Redesigning a nanobody against an SRPBCC family protein

Target, an SRPBCC family protein from Hoeflea: MGSRNDAPRPSLKVFVNAAPVAVFSVLSDMENRASFLSSVRRVIKVQPLPVEAGTSVREKRAIGTVFSRSFRIVEYRPPDYIAFSQRWLGLPIRLEITLRDERGGTLVTAHVASYPMAALRPIVRLIAAHWLRQWENDLSDIKRHVEPRANPAWREKLQDRQSSGPSGGSRRPSK

Starting nanobody, numbered sequentially along the chain: DVQLQASGGGSVQAGGSLRLSCVASQNIDNFAQMGWYRQVPGSQRERVALIAEDFTRYAGSVEGRFTISRDNAKNSIYLQMNNLKPEDSAVYYCRAVTRSSYWGQGTQVTVSS

Backbone model:
Amino acid sequence: MGSRNDAPRPSLKVFVNAAPVAVFSVLSDMENRASFLSSVRRVIKVQPLPVEAGTSVREKRAIGTVFSRSFRIVEYRPPDYIAFSQRWLGLPIRLEITLRDERGGTLVTAHVASYPMAALRPIVRLIAAHWLRQWENDLSDIKRHVEPRANPAWREKLQDRQSSGPSGGSRRPSK
Amino acid sequence: DVQLQASGGGSVQAGGSLRLSCVASQNIDNFAQMGWYRQVPGSQRERVALIAEDFTRYAGSVEGRFTISRDNAKNSIYLQMNNLKPEDSAVYYCRAVTRSSYWGQGTQVTVSS
């Protein structure tokens, strides 16, 4: 007994109607996070490039300077797995994201992995839950960004509706 | 092991066009994604464009001007670069990604005012 597995870990699942390679390409696009995440005002630094395990990201969040955050990619396995580490009050917390192909779409599973340190405190659990709620919003934004760009049928219907309007201003789809 | 050969660089006046090619040593259907990166001396490589099956994605600075495409029969990807600006001057590298990354040698693009 006494295992971290005796208590539920914060987790979330999001289904994205796009292939894992498309979802991963947006999820791992650290340099351009401000263009598709409402929570990110600007990306300050991504180093080293290109994005791989060991890459650190520093970004300014949408509200105030207190929301400038740094995190690091600790595992990078396209197209189906990426893991991040972020320090909160000096405590390293790891987030793991798995992308599983489910019949032409992707089931994205994100969960906070246990510390190596066995001394869990309620504060660590609250920090982990808070971080995962931020990721819930971010994954929602990623879903909204990826699906129209990766779904030919849905993309075609949008283009038909746009083309039949008075103005046909459109950008090249990301597919 | 995968080998990639990038070509098509050169010098061009601002507003001009170039087309880069990258030929892979194996069937490009085997890769999770392919893409183009660029690097100026003293800076890190940055992603310019990627392609994964039918999905494409561009850096904001080149969107609308650059187009990535692929030709499976020739095991190649291409980068059509239109309306080139001096800021686009860099060494361009192609990349193929599986569980590992493979890089081509660079091809120099120089855009003069």

All structures and binding effects here are model predictions, and experiments might show something different.

Step 1. Arg57→Leu + Tyr58→Phe, both in CDR2, was expected to enhance affinity greatly. The starting nanobody had no reliable modelled placement on the target, but this variant did. Its Leu57 rested against the target's helical residues Ser25 and Val26, while Phe58 made no lasting contact. A compact hydrophobic side chain plausibly suited that surface better than a long, charged arginine, although the two swaps were not tested apart. The variant became the template, the design on which the next swaps were made.

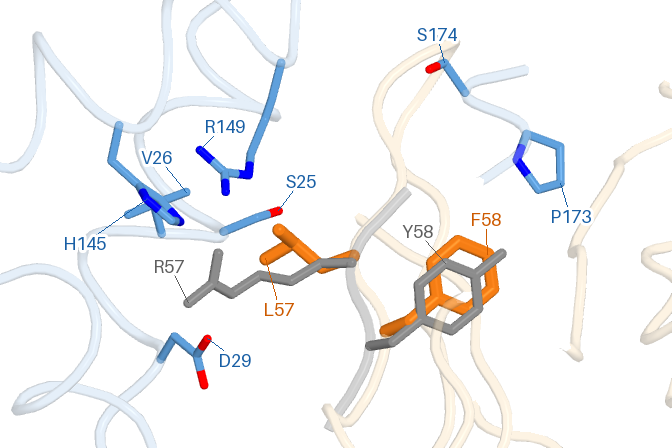
Arg57→Leu + Tyr58→Phe near target Ser25, Val26, Asp29, His145 and Arg149, with old side chains in gray, new ones in orange and target residues in blue. In every panel, a dashed line is a polar contact in that particular model; the discussion ignores those that don't recur across predictions.

Step 2. Arg95→Ile, in CDR3, gave a better predicted binder. Both side chains lay against Pro50 in a target loop, but the nanobody shifted and its framework made new contacts. Binder Tyr37 hydrogen-bonded to target Glu31 and leaned on target Leu49, and binder Gln44 hydrogen-bonded to the backbone of target Val46. The benefit may therefore have come from reseating the nanobody more than from the isoleucine's own contact. Ile95 was carried forward.

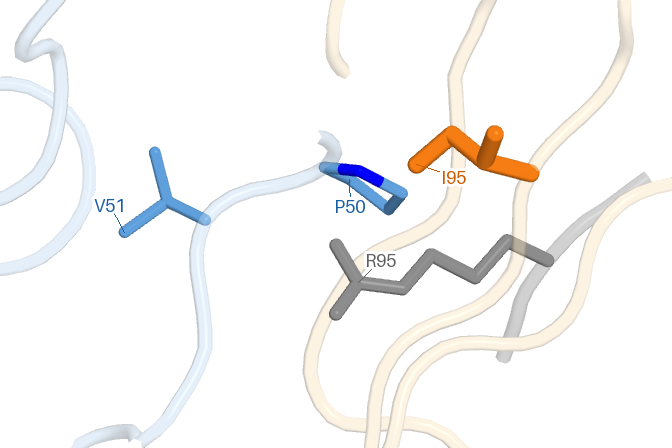
Arg95→Ile beside target Pro50 and Val51.

Step 3. Asn30→Asp, in CDR1, was expected to leave affinity about the same. Neither side chain held a contact with the target, so the added negative charge had no evident partner to attract or repel. The template kept Asn30.

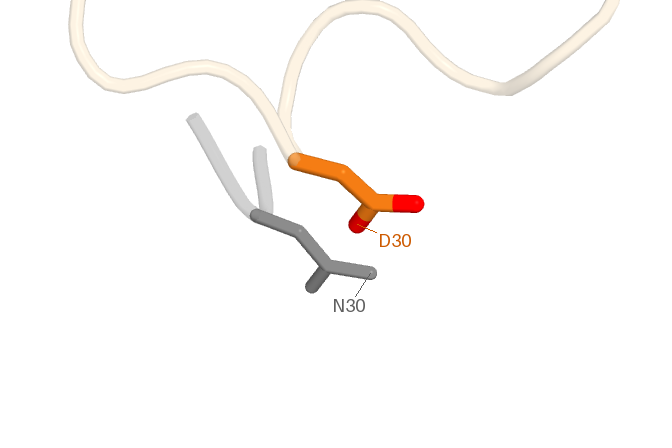
Asn30→Asp, with no target residue near enough to be drawn.

Step 4. Ala52→Thr + Arg99→Met + Ser101→Gly, one swap in CDR2 and two in CDR3, was expected to reduce affinity sharply. Binder Ala52 had grazed target Val21 and Ser25, whereas threonine reached only Ser25. Met99 removed a like-charge pairing with target Arg77, but also gave up the packing that Arg99 had made there and only brushed target Glu52. Gly101, lacking a side chain, kept just a trace of the serine's contact with target Pro50. The nanobody moved, parting its Gln44 from target Leu49 and its Glu53 from target Val21. The lost packing seemed to outweigh any relief of repulsion, and the template stayed as it was.

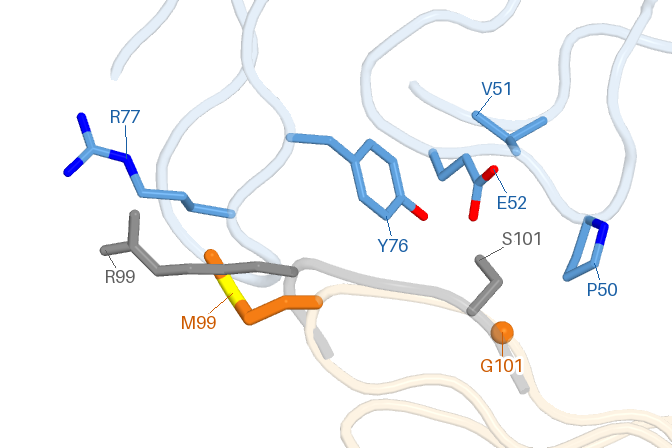
Arg99→Met + Ser101→Gly among target Pro50, Val51, Glu52, Tyr76 and Arg77.

Step 5. With Val97→Gly in CDR3, the nanobody was expected to be a stronger binder. The valine had only skimmed target Tyr76, and glycine made no persistent contact. The gains came elsewhere as the pose adjusted: binder Gln33 hydrogen-bonded to target Tyr76, binder Arg47 hydrogen-bonded to the backbone of target Ser25, and binder Leu57 settled against that same serine. Removing a branched side chain may have provided the room or backbone freedom for this fit. Gly97 joined the template.

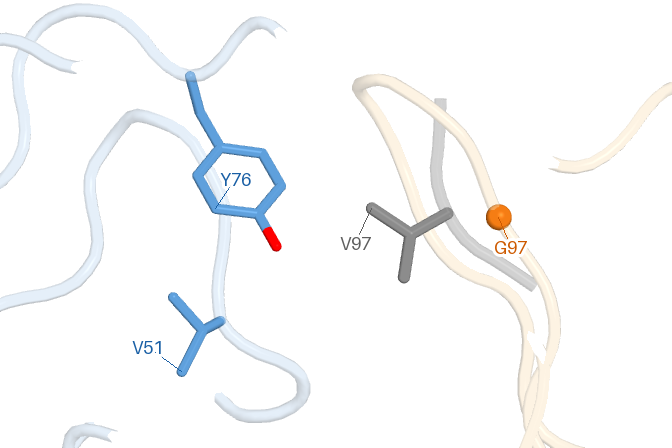
Val97→Gly near target Val51 and Tyr76.

Step 6. Phe55→Tyr + Ile95→Thr + Ser100→His, spanning CDR2 and CDR3, produced a far poorer predicted binder. In the template, Phe55 nestled among the target's helical residues Ala22, Ser25, Val146, Arg149 and Ala150. Binder Ile95 lay on target Pro50, and binder Ser100 just reached target Glu52. The variant could not be placed reliably. Adding hydroxyl groups at two largely nonpolar contacts may have been costly, since a buried hydroxyl needs a hydrogen-bond partner, but no single swap could be blamed. All three were discarded.

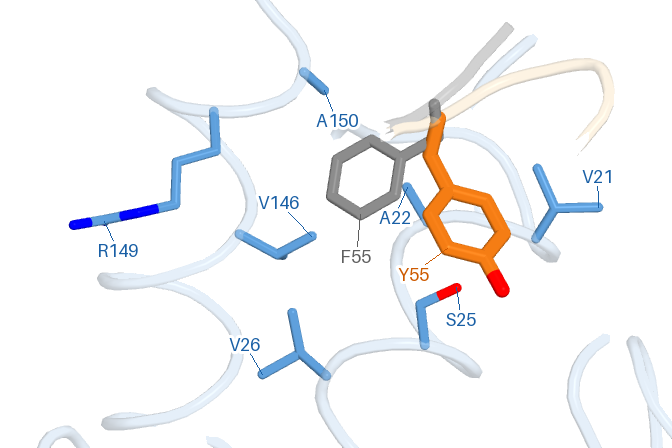
Phe55→Tyr, with the variant laid onto the earlier design's pose, among target Val21, Ala22, Ser25, Val26, Val146, Arg149 and Ala150.

Step 7. Leu57→Phe, in CDR2, was expected to reduce affinity greatly. Leucine had fitted against target Ser25 and Val26, and with phenylalanine the nanobody no longer had a well-defined pose. Because this was a lone swap, it suggested that hydrophobicity was not enough here: a broad, rigid ring probably fitted the helix surface less well than leucine did. Leu57 stayed.

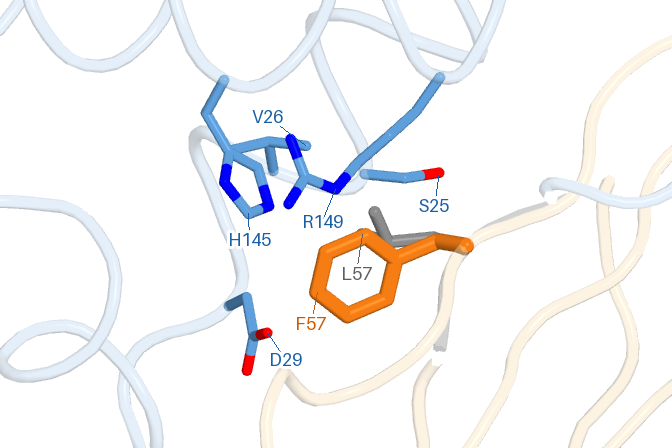
Leu57→Phe near target Ser25, Val26, Asp29, His145 and Arg149.

Step 8. The variant carrying Leu57→Arg + Ser100→Arg, in CDR2 and CDR3, was expected to be a much weaker binder. The restored Arg57 still lay against target Val26 and reached target Asp29 to form a salt bridge, but it lost leucine's packing on target Ser25. Binder Arg100 found no regular partner, where serine had lightly touched target Glu52. An exposed salt bridge often yields little, because both charges must shed water to pair. That could explain why this one did not rescue the variant, though Arg100 may have shared the blame. Neither swap was kept.

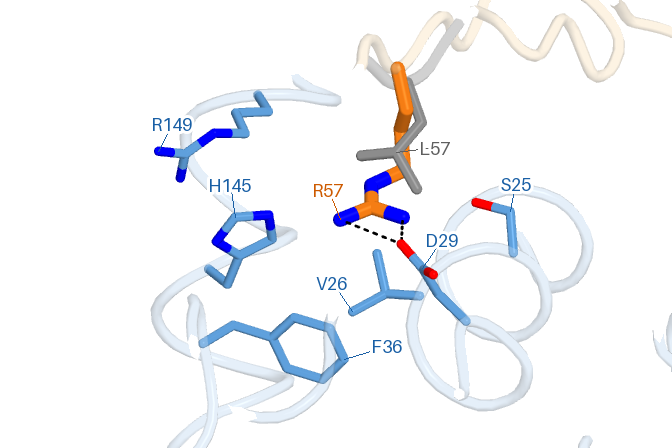
Leu57→Arg near target Ser25, Val26, Asp29, Phe36, His145 and Arg149.

Step 9. Thr98→Leu, in CDR3, made for a much poorer predicted binder. Threonine had made glancing contact with target Tyr76 and Pro78, and leucine pressed more fully on Pro78. Elsewhere, however, binder Arg47 lost its hydrogen bond to the backbone of target Ser25. The larger side chain may have improved its own contact at the expense of the overall fit. The template retained Thr98.

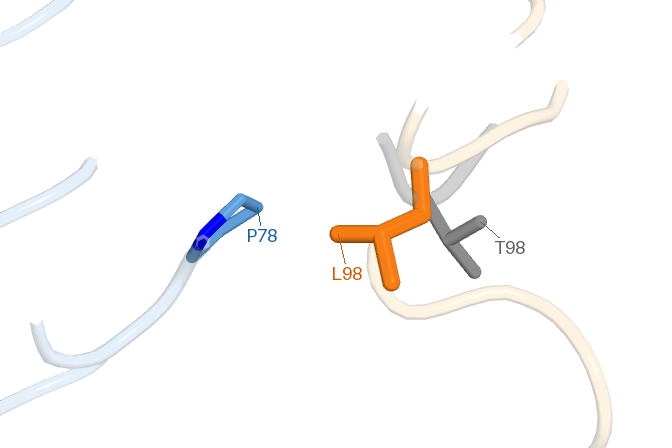
Thr98→Leu beside target Pro78.

Step 10. Asn30→Asp, now tried on the template containing Gly97, again left predicted affinity essentially unchanged. This CDR1 position still had no sustained contact with the target, whether it carried an amide or an acid. The template was not altered.

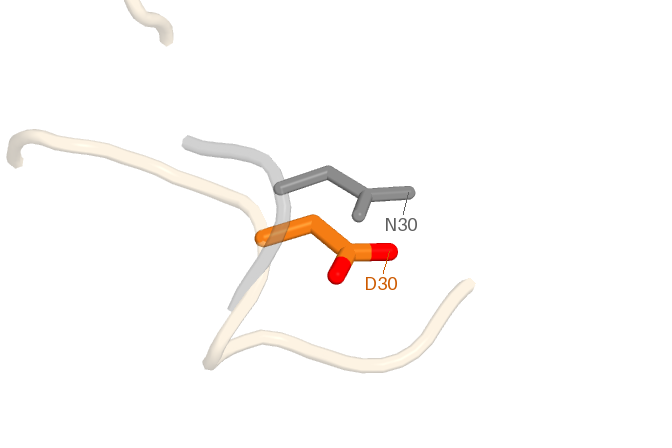
Asn30→Asp, with no target residue within drawing range.

Step 11. Asn30→Asp + Leu50→Ile + Ile95→Arg, one swap in each CDR, was expected to enhance affinity. The swapped residues' own contacts did not explain this. Binder Asp30 stayed clear of the target, Ile50 touched target Ser25 more lightly than leucine had, and Arg95 only grazed target Pro50. The nanobody shifted, bringing its Gln33 against target Val21, while its Gln44 packed on target Pro48 and hydrogen-bonded to the backbone of target Leu49. In exchange, binder Ala32 left target Pro78, and the hydrogen bonds from binder Gln33 to target Tyr76 and from binder Tyr37 to target Glu31 disappeared. Since this step reversed the swap of step 2, the best residue at position 95 may depend on its surroundings and the pose. All three swaps entered the template.

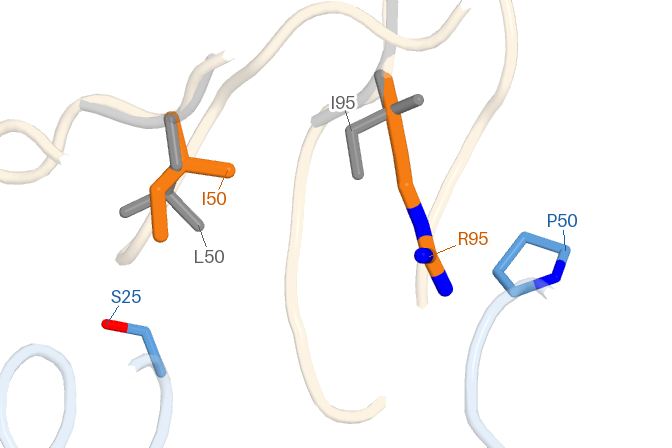
Ile95→Arg + Leu50→Ile near target Ser25 and Pro50, with the old binder laid onto the new pose.

Step 12. Ala52→Val, in CDR2, was expected to reduce affinity substantially. Valine packed against target Val21, which alanine had only brushed. But the pose changed, binder Gln33 lost its own contact with that target valine, and binder Arg45 came away from target Pro50. Threonine, similarly branched, had been part of the poorer predicted binder in step 4, so this position probably had little room for more than a methyl group. Ala52 was kept.

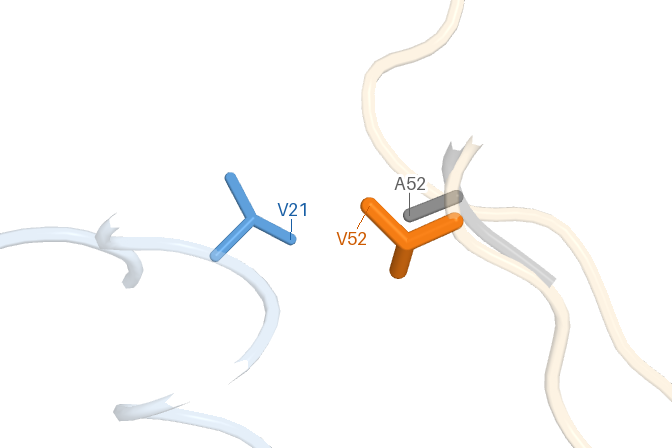
Ala52→Val beside target Val21.

Step 13. Ile50→Ser + Asp54→Arg + Phe55→Tyr, all in CDR2, was expected to yield a far weaker binder. In the template, Ile50 skimmed target Ser25, Asp54 sat at the edge of target Arg149, Ala150 and Pro152, and Phe55 lay against target Ala22, Arg149 and Ala150. No dependable pose emerged for the variant. Arginine at position 54 could have been repelled by target Arg149, and the tyrosine hydroxyl again may have suited the phenylalanine's site poorly, but these effects could not be separated. The template was unchanged.

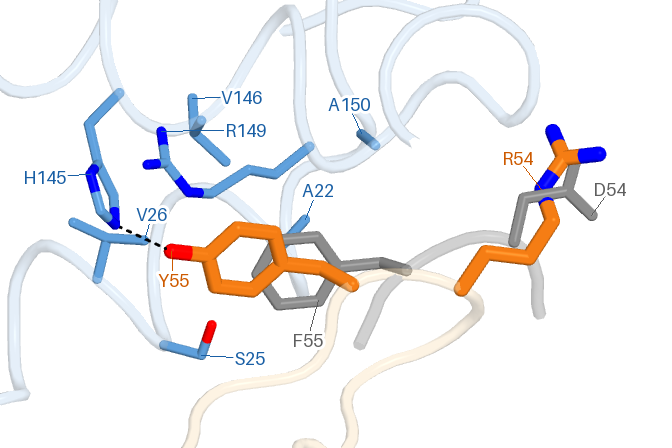
Phe55→Tyr + Asp54→Arg near target Ala22, Ser25, Val26, His145, Val146, Arg149 and Ala150.

Step 14. A much poorer predicted binder resulted from Asp54→Phe + Phe55→Trp in CDR2. The model could not settle on a placement for it. The pair removed a negative charge near target Arg149 and put two larger side chains where the template met target Ala22, Arg149 and Ala150. Crowding against these helices was a plausible cause, and neither swap was carried forward.

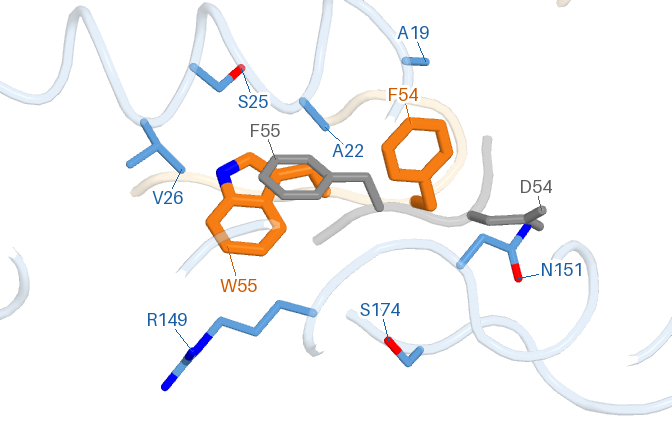
Phe55→Trp + Asp54→Phe near target Ala19, Ala22, Ser25, Val26, Arg149 and Asn151.

Step 15. Phe55→Ile + Arg95→Glu + Arg99→Ile, in CDR2 and CDR3, was expected to reduce affinity severely. This variant also lacked a reliable pose. Isoleucine kept position 55 hydrophobic, but offered no flat ring to lay across target Ala22, Arg149 and Ala150. Binder Arg95 and Arg99 had made only light contact, with target Pro50 and Pro78 respectively, yet replacing both changed the charge of CDR3 considerably. Either the lost ring or the altered loop might have been responsible, and the template stood.

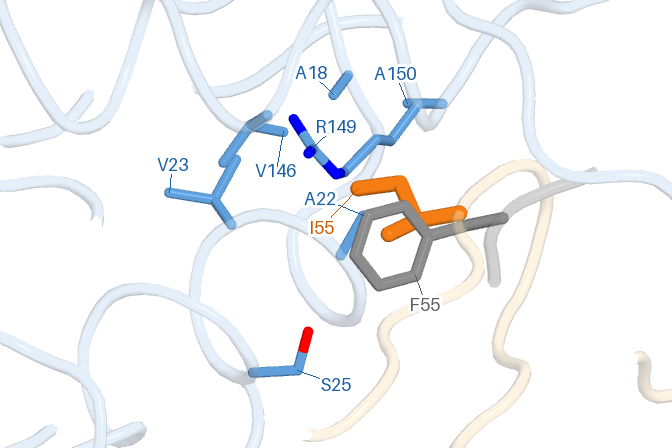
Phe55→Ile, with the variant laid onto the earlier design's pose, among target Ala18, Ala22, Val23, Ser25, Val146, Arg149 and Ala150.

Step 16. Arg95→Phe, in CDR3, was expected to give a weaker binder. The ring packed on target Pro50 more fully than arginine had, and the nanobody shifted. Binder Gln33 regained its hydrogen bond to target Tyr76, binder Tyr37 met target Leu49, and binder Glu53 met target Val21. However, the contacts gained in step 11 were lost: binder Gln33 with target Val21, and binder Gln44 with target Pro48 and the Leu49 backbone. Position 95 again seemed to matter mainly through how it seated the nanobody. Arg95 remained.

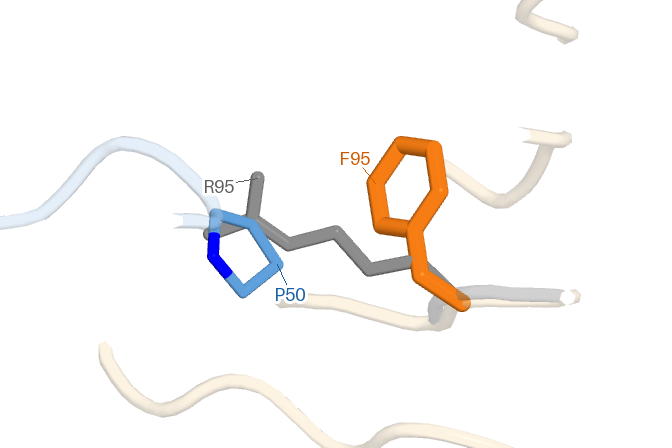
Arg95→Phe beside target Pro50, with the old binder laid onto the new pose.

The best design was the template from step 11, a far better predicted binder than the starting nanobody, with a confidently modelled interface. Its net changes were Asn30→Asp + Leu50→Ile + Arg57→Leu + Tyr58→Phe + Val97→Gly, position 95 having returned to arginine.

Final nanobody: DVQLQASGGGSVQAGGSLRLSCVASQNIDDFAQMGWYRQVPGSQRERVAIIAEDFTLFAGSVEGRFTISRDNAKNSIYLQMNNLKPEDSAVYYCRAGTRSSYWGQGTQVTVSS

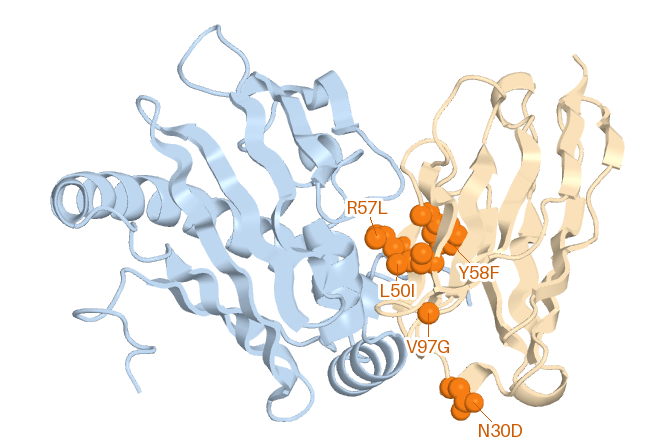
The whole final complex, with the target in pale blue, the binder in pale orange and the side chains that differ from the start as orange spheres.

On the target's helices, the predictions favored nonpolar side chains of closely matched size. Binder Leu57 covered target Ser25 and Val26, and binder Phe55 covered target Ala22, Arg149 and Ala150. Every variant without Phe55 lost its pose, though each carried other swaps too. Nearby, binder Gln33 rested on target Val21. Binder Arg47 formed a salt bridge with target Asp29 and a hydrogen bond to the target's Ser25 backbone, and binder Glu63 paired with target Arg149.

Along the target's stretch from Val46 to Pro50, the framework carried the modelled interface. Binder Gln44 supplied backbone hydrogen bonds and packing, while binder Tyr37, Arg45 and Trp103 gathered around target Pro50. These framework residues were never swapped, and neither was binder Glu46, which sat close to the like-charged target Glu31.

The predictions also favored keeping several binder positions small: alanine at 52, glycine at 97 and threonine at 98, beside target Pro78. Position 30 accepted asparagine or aspartate, and position 95 did well with isoleucine or arginine depending on context. They argued against phenylalanine at 57 or 95, against extra bulk at 52 or 98, and, less directly, against arginine at 57 or replacing Phe55. On this target, a closer contact at one residue was repeatedly disfavored when it came at the cost of contacts elsewhere in the interface.